Biochemist: The target is a UTRA domain-containing protein from Selenomonadaceae, with this sequence: KKFEIVHPSPEVAEKLKMSTEDFVYDIIRIRYLDGKPENVEYTQMPIEVIPGIKQEVLMNSIYNHIENTLKLQIQSAHRTVSADMPTEEEKEFLQIEGVLPVLQVAQVAFLSDGRPFEYSKSRHRADTSVFRAVSIH

The starting minibinder is: SMDYAEMIAYFMAEQLLIDDDPNGIVTVERKTKDSFLIILYKTNGDRIVQNLVQDEKGEITVDEFFYRKGQ

Here is the predicted structure of the unmutated complex.
């Protein structure tokens, strides 16, 4: 949905332990389950750490590019899970017509050498099969 | 019935299967009142381990680690 190269915001720079004067990929992807939008993922990755991300990498697994093309080892991630209401733009992305919350999973992922390489937020429709049960009860 | 943290633990387990290895085996174990251990055993021998904790404010955090075969 979106692929740009930008300077990171102060929040992104802090999470990725980088300068706001450096550059990140800024990526938005809509993920589908059974042909229906299920989540939108907002991803920022420092270009210096993860070079060579292009459209064909986005069509395939980014993690595959990191491990098999760049020969880097992904070691860990720290995640926070929260509930929120969708933005107006997210209602378009996820085809939400009524009142429906989203589950947000935010993460910072780390390479084996300790460098953070990804700050992402994935925002999921709350009415998927398992997650819908949690949201209703 | 499941509490909120347990429901999130199963959500995370489902995401592991979807994202990493649909043919793997995932386990979800409650370790304490407020914590869970989630492990995906991948078909290639690798493991992904998630430690899920709910704090006193209700915030859920997950620390995830990737272990290659033999680690």
């Amino acid at each position: 949905k979106k692929f740009e190269i930008v300077h990171p915001s102060p929040e992104v720079a802090e999470k990725l332990k980088m300068s706001t004067e450096d550059f990140v990929y800024d990526i938005i992807r809509i993920r589908y389950l059974d042909g229906k939008p299920e989540n939108v993922e907002y991803t920022q990755m420092p270009i210096e750490v993860i070079p060579g991300i292009k459209q064909e990498v986005l069509m395939n697994s980014i993690y595959n590019h990191i491990e098999n093309t760049l020969k880097l080892q992904i070691q860990s991630a720290h995640r926070t899970v929260s509930a929120d209401m969708p933005t107006e733009e997210e209602k378009e992305f996820l085809q939400i017509e009524g009142v429906l919350p989203v589950l947000q999973v935010a993460q910072v992922a780390f390479l084996s050498d300790g460098r953070p390489f990804e700050y992402s937020k994935s925002r999921h429709r709350a009415d998927t099969s398992v997650f819908r049960a949690v949201s209703i009860h | 019935s499941m509490d909120y943290a347990e429901m999130i633990a199963y959500f995370m387990a489902e995401q592991l299967l979807i994202d990493d290895d649909p043919n793997g085996i995932v386990t979800v174990e409650r370790k304490t009142k407020d914590s869970f251990l989630i492990i995906l055993y991948k078909t290639n021998g690798d493991r992904i381990v998630q430690n899920l904790v709910q704090d006193e404010k209700g915030e859920i955090t997950v620390d995830e680690f990737f272990y290659r075969k033999g680690q």

Structural biologist: The structures here are models, so every effect on binding is a prediction rather than a measurement.

Biochemist: What happens with E14R and R68V in the binder?

Structural biologist: That variant ranks far worse. In the parent sequence, E14 on helix 1 grazes target V130, while loop residue R68 forms a salt bridge with target E67 and a hydrogen bond to the backbone of target I74. Valine can make neither side-chain interaction, but the variant has no reliable docked model, and either change could be responsible.

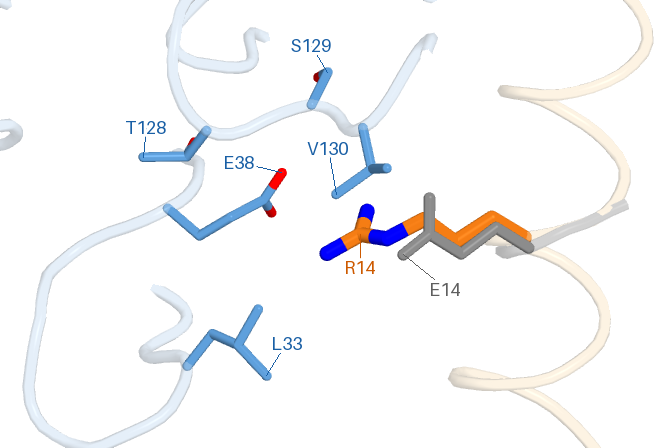
E14R near target S129 and V130, with the old side chain gray, the new one orange and target residues blue. Here and below, any dashes link polar atoms that lie close in one sampled model; only those that persist from model to model count as bonds in the text.

Biochemist: How about I8T with Q15F, both on helix 1?

Structural biologist: It scores below the parent sequence. I8 rests against target V81 and L103, whereas the smaller, polar threonine keeps only V81. F15 retains the glutamine's contact with target H124 and adds E38. Lost hydrophobic packing may outweigh that gain, though the two effects aren't separated.

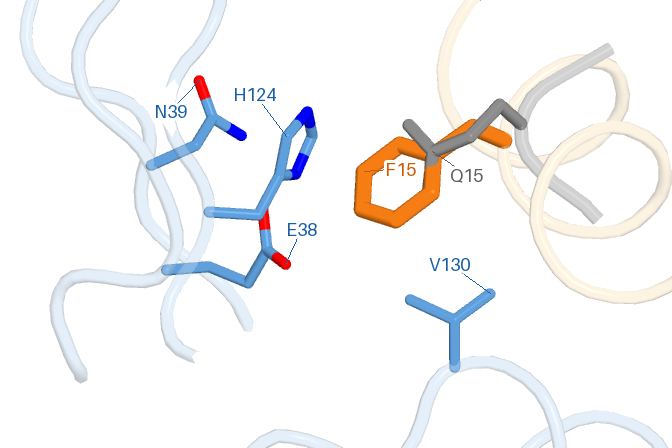
Q15F with target E38 and H124.

Biochemist: And F11L with Q15Y?

Structural biologist: This is a far poorer predicted binder. F11 on helix 1 normally lies against target L103 and H124, with Q15 also touching that histidine. The variant finds no convincing placement, so its contacts can't be read.

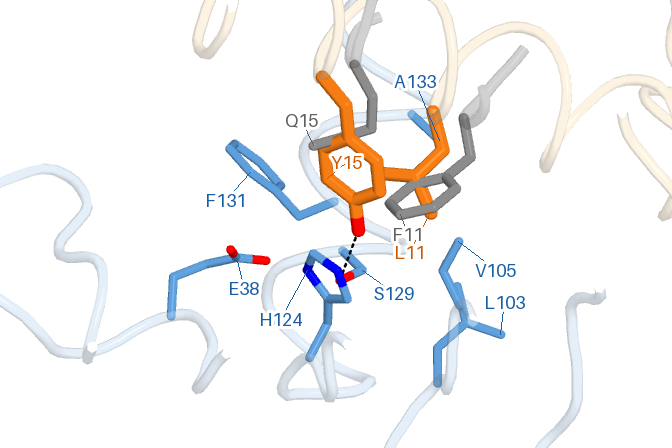
F11L and Q15Y near target L103, V105 and H124.

Biochemist: What does F11L do alone?

Structural biologist: It also ranks far worse, again without a dependable model, so this change is enough to do the damage. Leucine is still hydrophobic, but probably lacks the reach and flat face that phenylalanine offers target L103 and H124.

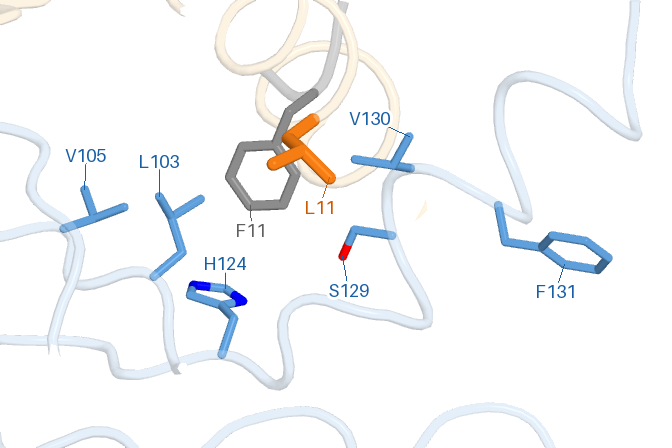
F11L beside target L103, V105 and H124.

Biochemist: And E14L?

Structural biologist: It scores far below the parent sequence, and its position on the target is uncertain. The glutamate's marginal contact with target V130 doesn't explain so large an effect. Its negative charge may matter more than that contact suggests.

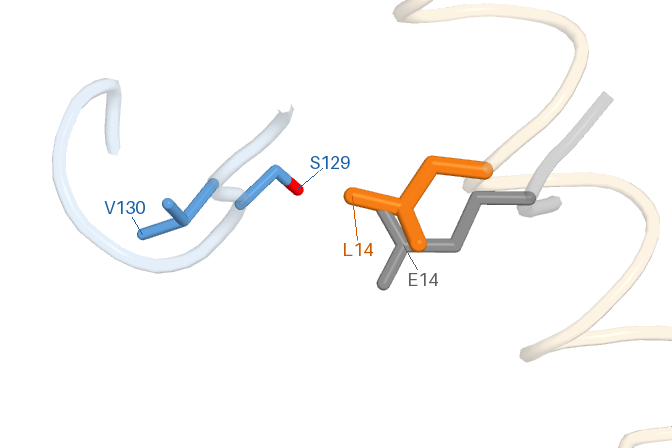
E14L beside target S129 and V130.

Biochemist: What about F66W, on strand 4?

Structural biologist: That is a better predicted binder, and it becomes the parent sequence. Like phenylalanine, tryptophan touches target I74 and Q75 and keeps the backbone hydrogen bond with Q75, but it also reaches target Y63. The broader ring plausibly buries more surface, even though binder M12 loses contact with target R79.

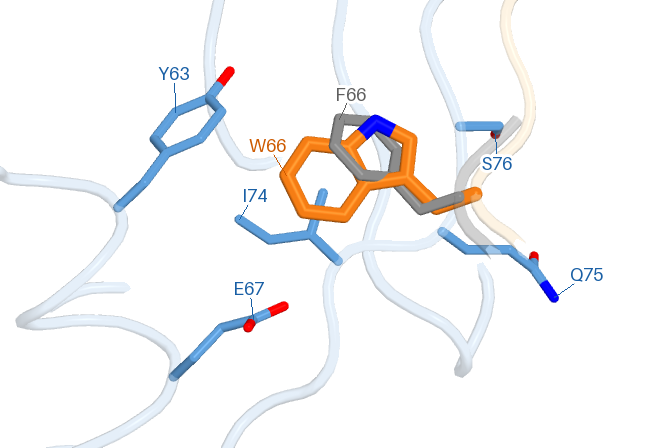
F66W with target Y63, I74 and Q75.

Biochemist: How do D20F and F65R fare together?

Structural biologist: The pair is superior by the score, and both are carried forward. D20 on helix 1 has no consistent partner, whereas F20 settles against target Y63. On strand 4, F65 leans on target S76, while R65 only skims Q75 and S76. The new aromatic contact is the likelier benefit, but neither change is tested alone.

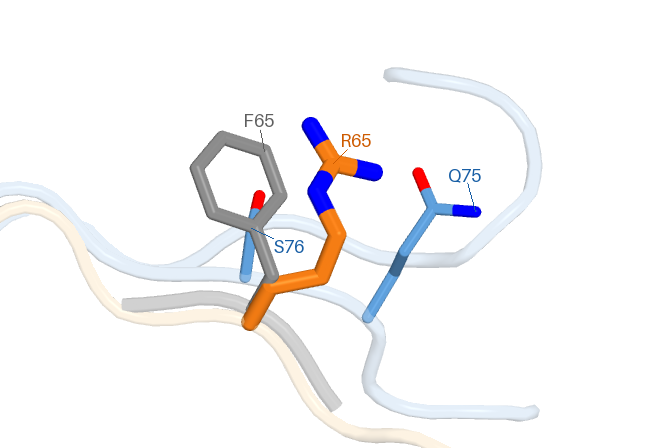
F65R beside target Q75 and S76.

Biochemist: What is the effect of W66K?

Structural biologist: It is predicted to destabilize the complex severely. Lysine forms a salt bridge with target E67, still touches I74 and keeps the backbone bond to Q75, but gives up the packing against Y63 and Q75. An exposed charge pair seems a poor substitute for a broad ring here.

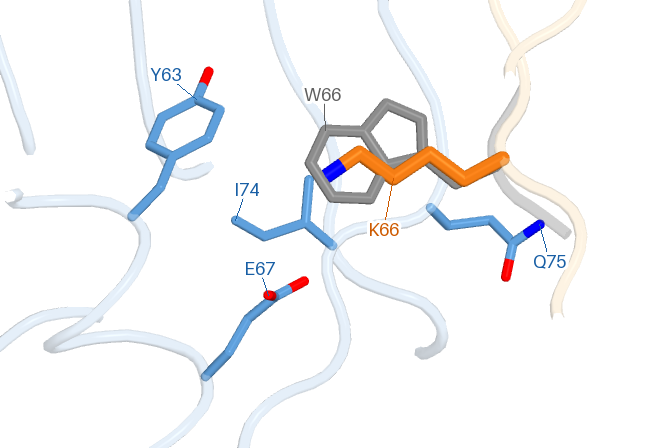
W66K with target Y63, E67, I74 and Q75.

Biochemist: And E14A with V28I?

Structural biologist: That variant ranks worse. E14 now sits against target V130, which alanine scarcely reaches. Binder position 28, on strand 1, has no lasting target contact with either side chain. Losing the glutamate is the likelier cause, in line with E14L, though an effect of I28 on the fold remains possible.

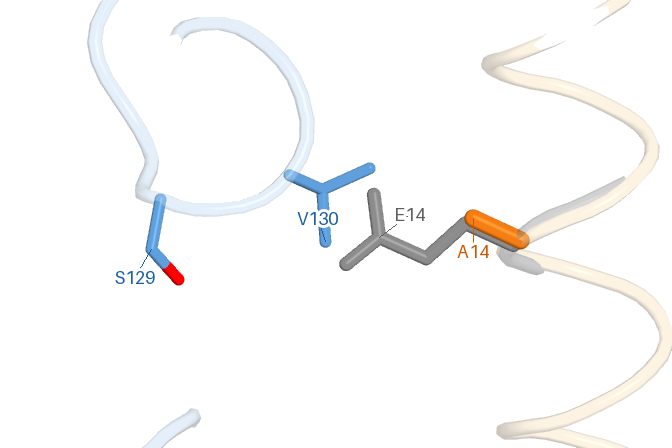
E14A near target S129 and V130.

Biochemist: What about F11Y with D19E?

Structural biologist: It is inferior by the score. Tyrosine keeps target L103 and H124, adds a hydrogen bond to H124 and touches V130, but loses the phenylalanine's contact with V105. Binder position 19, on helix 1, engages nothing consistently before or after. The hydroxyl may sit awkwardly in this largely hydrophobic site.

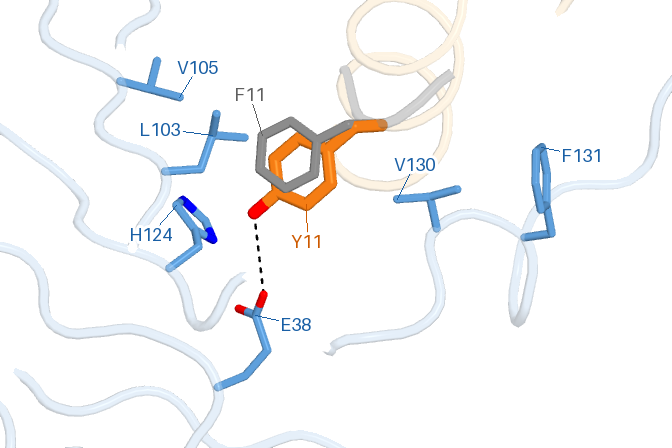
F11Y among target L103, V105, H124 and V130.

Biochemist: And D19E with E64L?

Structural biologist: This combination is predicted to stabilize the complex, and it becomes the parent sequence. On strand 4, L64 gives up the glutamate's salt bridge with target R79, keeps its packing and backbone bond with A77, and adds S76. E19, longer than aspartate, now pairs with R79. The changes may cooperate, with the helix taking over the charge pair from the strand. Elsewhere, binder Y10 gains target H137 and binder M12 gains target R79 and V81, while binder W66 loses target Y63.

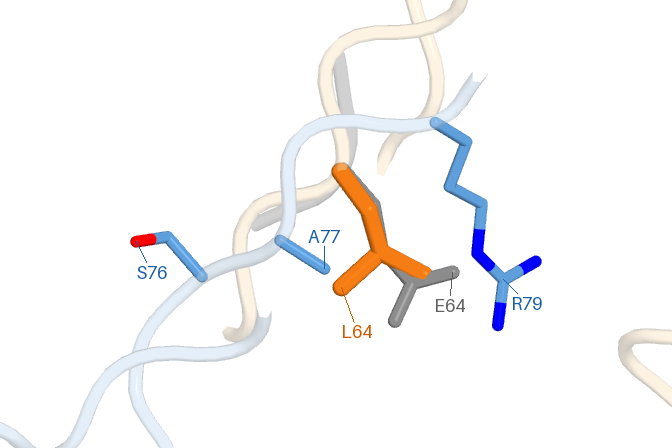
E64L with target S76, A77 and R79.

Biochemist: How does Y10W with F11W compare?

Structural biologist: It is a poorer predicted binder. W10 touches target H137 just as tyrosine does. W11 keeps target V105, H124, S129 and V130 and gains A133, but loses L103, while binder M12 slips off target V105. The larger ring at 11 may fit less snugly, though W10 could contribute too.

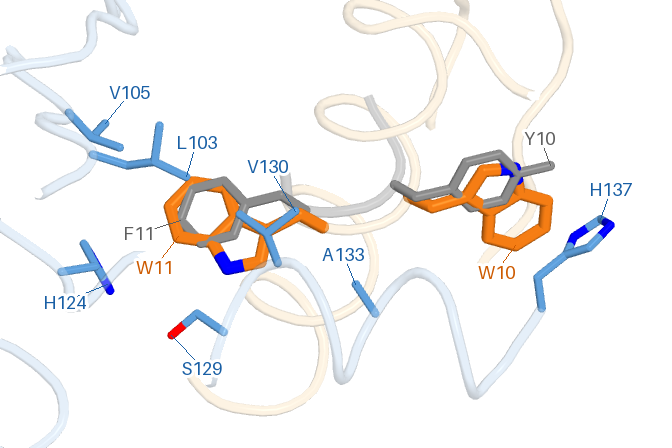
F11W and Y10W with target L103, V105, H124, A133 and H137.

Biochemist: What about Y4T with R68Q?

Structural biologist: The variant scores far below the parent sequence. Y4 on helix 1 only brushes target A83 and L103, and threonine has no regular partner. R68 pairs with target E67, lies along Q73 and bonds to the I74 backbone, whereas glutamine retains just a faint touch on Q73.

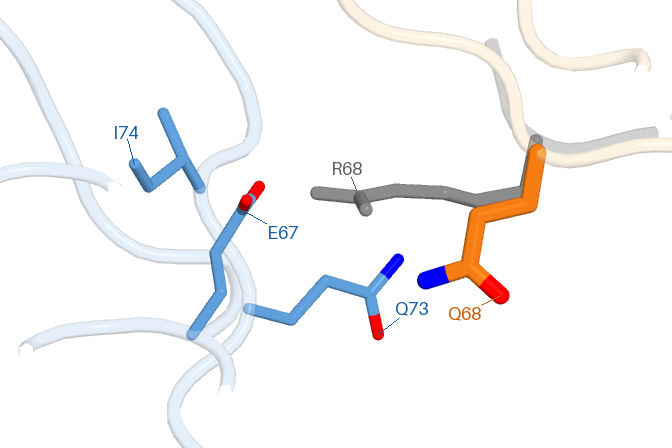
R68Q near target E67, Q73 and I74.

Biochemist: And R68Q by itself?

Structural biologist: It too ranks far worse, so the drop doesn't require Y4T. The salt bridge to target E67 and the bond to the I74 backbone vanish again. Shorter and uncharged, glutamine apparently can't secure this end of the interface.

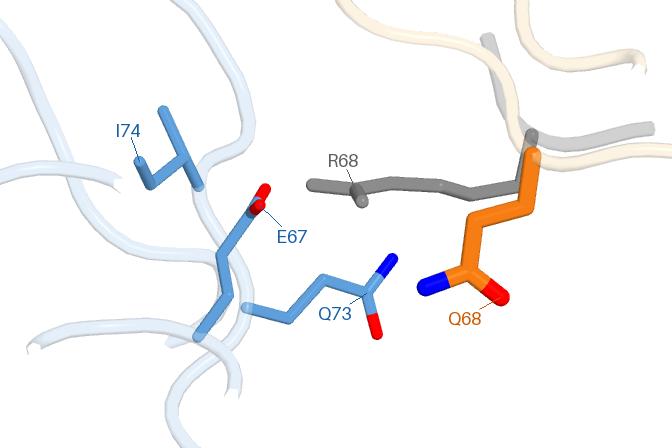
R68Q alone, beside target E67, Q73 and I74.

Biochemist: What happens with M12E and E19D?

Structural biologist: They are predicted to destabilize the complex. M12 on helix 1 spans target R79, V81 and V105. Glutamate makes a salt bridge with R79 but abandons both valines, and the shorter D19 loses its own bridge to R79. The charge pair merely moves while hydrophobic packing disappears, which may explain the result.

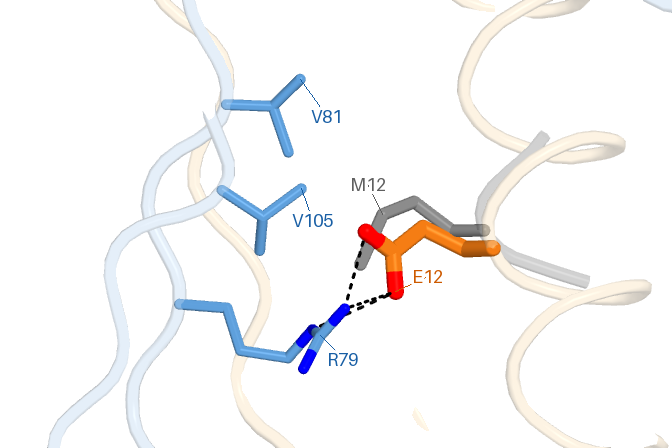
M12E with target R79, V81 and V105.

Biochemist: And R68Y?

Structural biologist: It is inferior by the score, though less severely than R68Q. Tyrosine keeps the contact with target Q73 and the bond to the I74 backbone, and replaces the E67 salt bridge with a hydrogen bond and packing. Length and hydrogen bonding seem to recover part of arginine's role, with the positive charge still preferred.

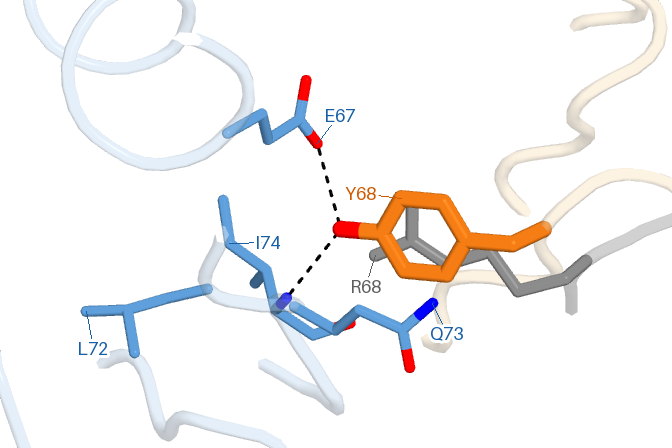
R68Y with target E67, Q73 and I74.

Biochemist: Which design is best overall?

Structural biologist: The one carrying D19E, D20F, E64L, F65R and F66W. It ranks far better than the start, and its predicted interface is confident. Its sequence is: SMDYAEMIAYFMAEQLLIEFDPNGIVTVERKTKDSFLIILYKTNGDRIVQNLVQDEKGEITVDLRWYRKGQ

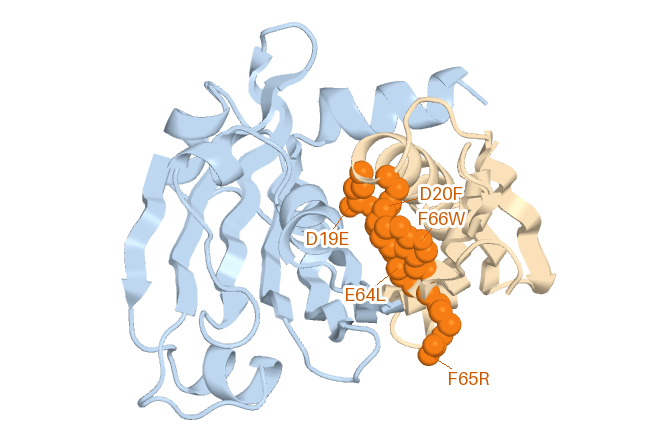
The final complex, with the target pale blue, the binder pale orange and side chains that differ from the start as orange spheres.

Biochemist: What does this target want from a binder?

Structural biologist: The predictions favor a strand and a helix working together. Binder I60, V62, L64 and W66 make backbone hydrogen bonds with target V81, R79, A77 and Q75. Alongside them, hydrophobic I8, F11 and M12 on the helix cover target V81, L103, V105 and H124, with phenylalanine the best residue tried at 11.

Around that core, the models favor tryptophan at binder position 66 against target I74 and Q75, and probably an aromatic at 20 against target Y63. Binder R68 pairs with target E67, binder E14 with target R132, and binder E19, accompanied by L64, with target R79.

They argue against shrinking or enlarging F11, removing the acid at 14 or the arginine at 68, and trading hydrophobic packing for polar or charged groups at 66 and probably at 8 and 12, even when a new salt bridge forms.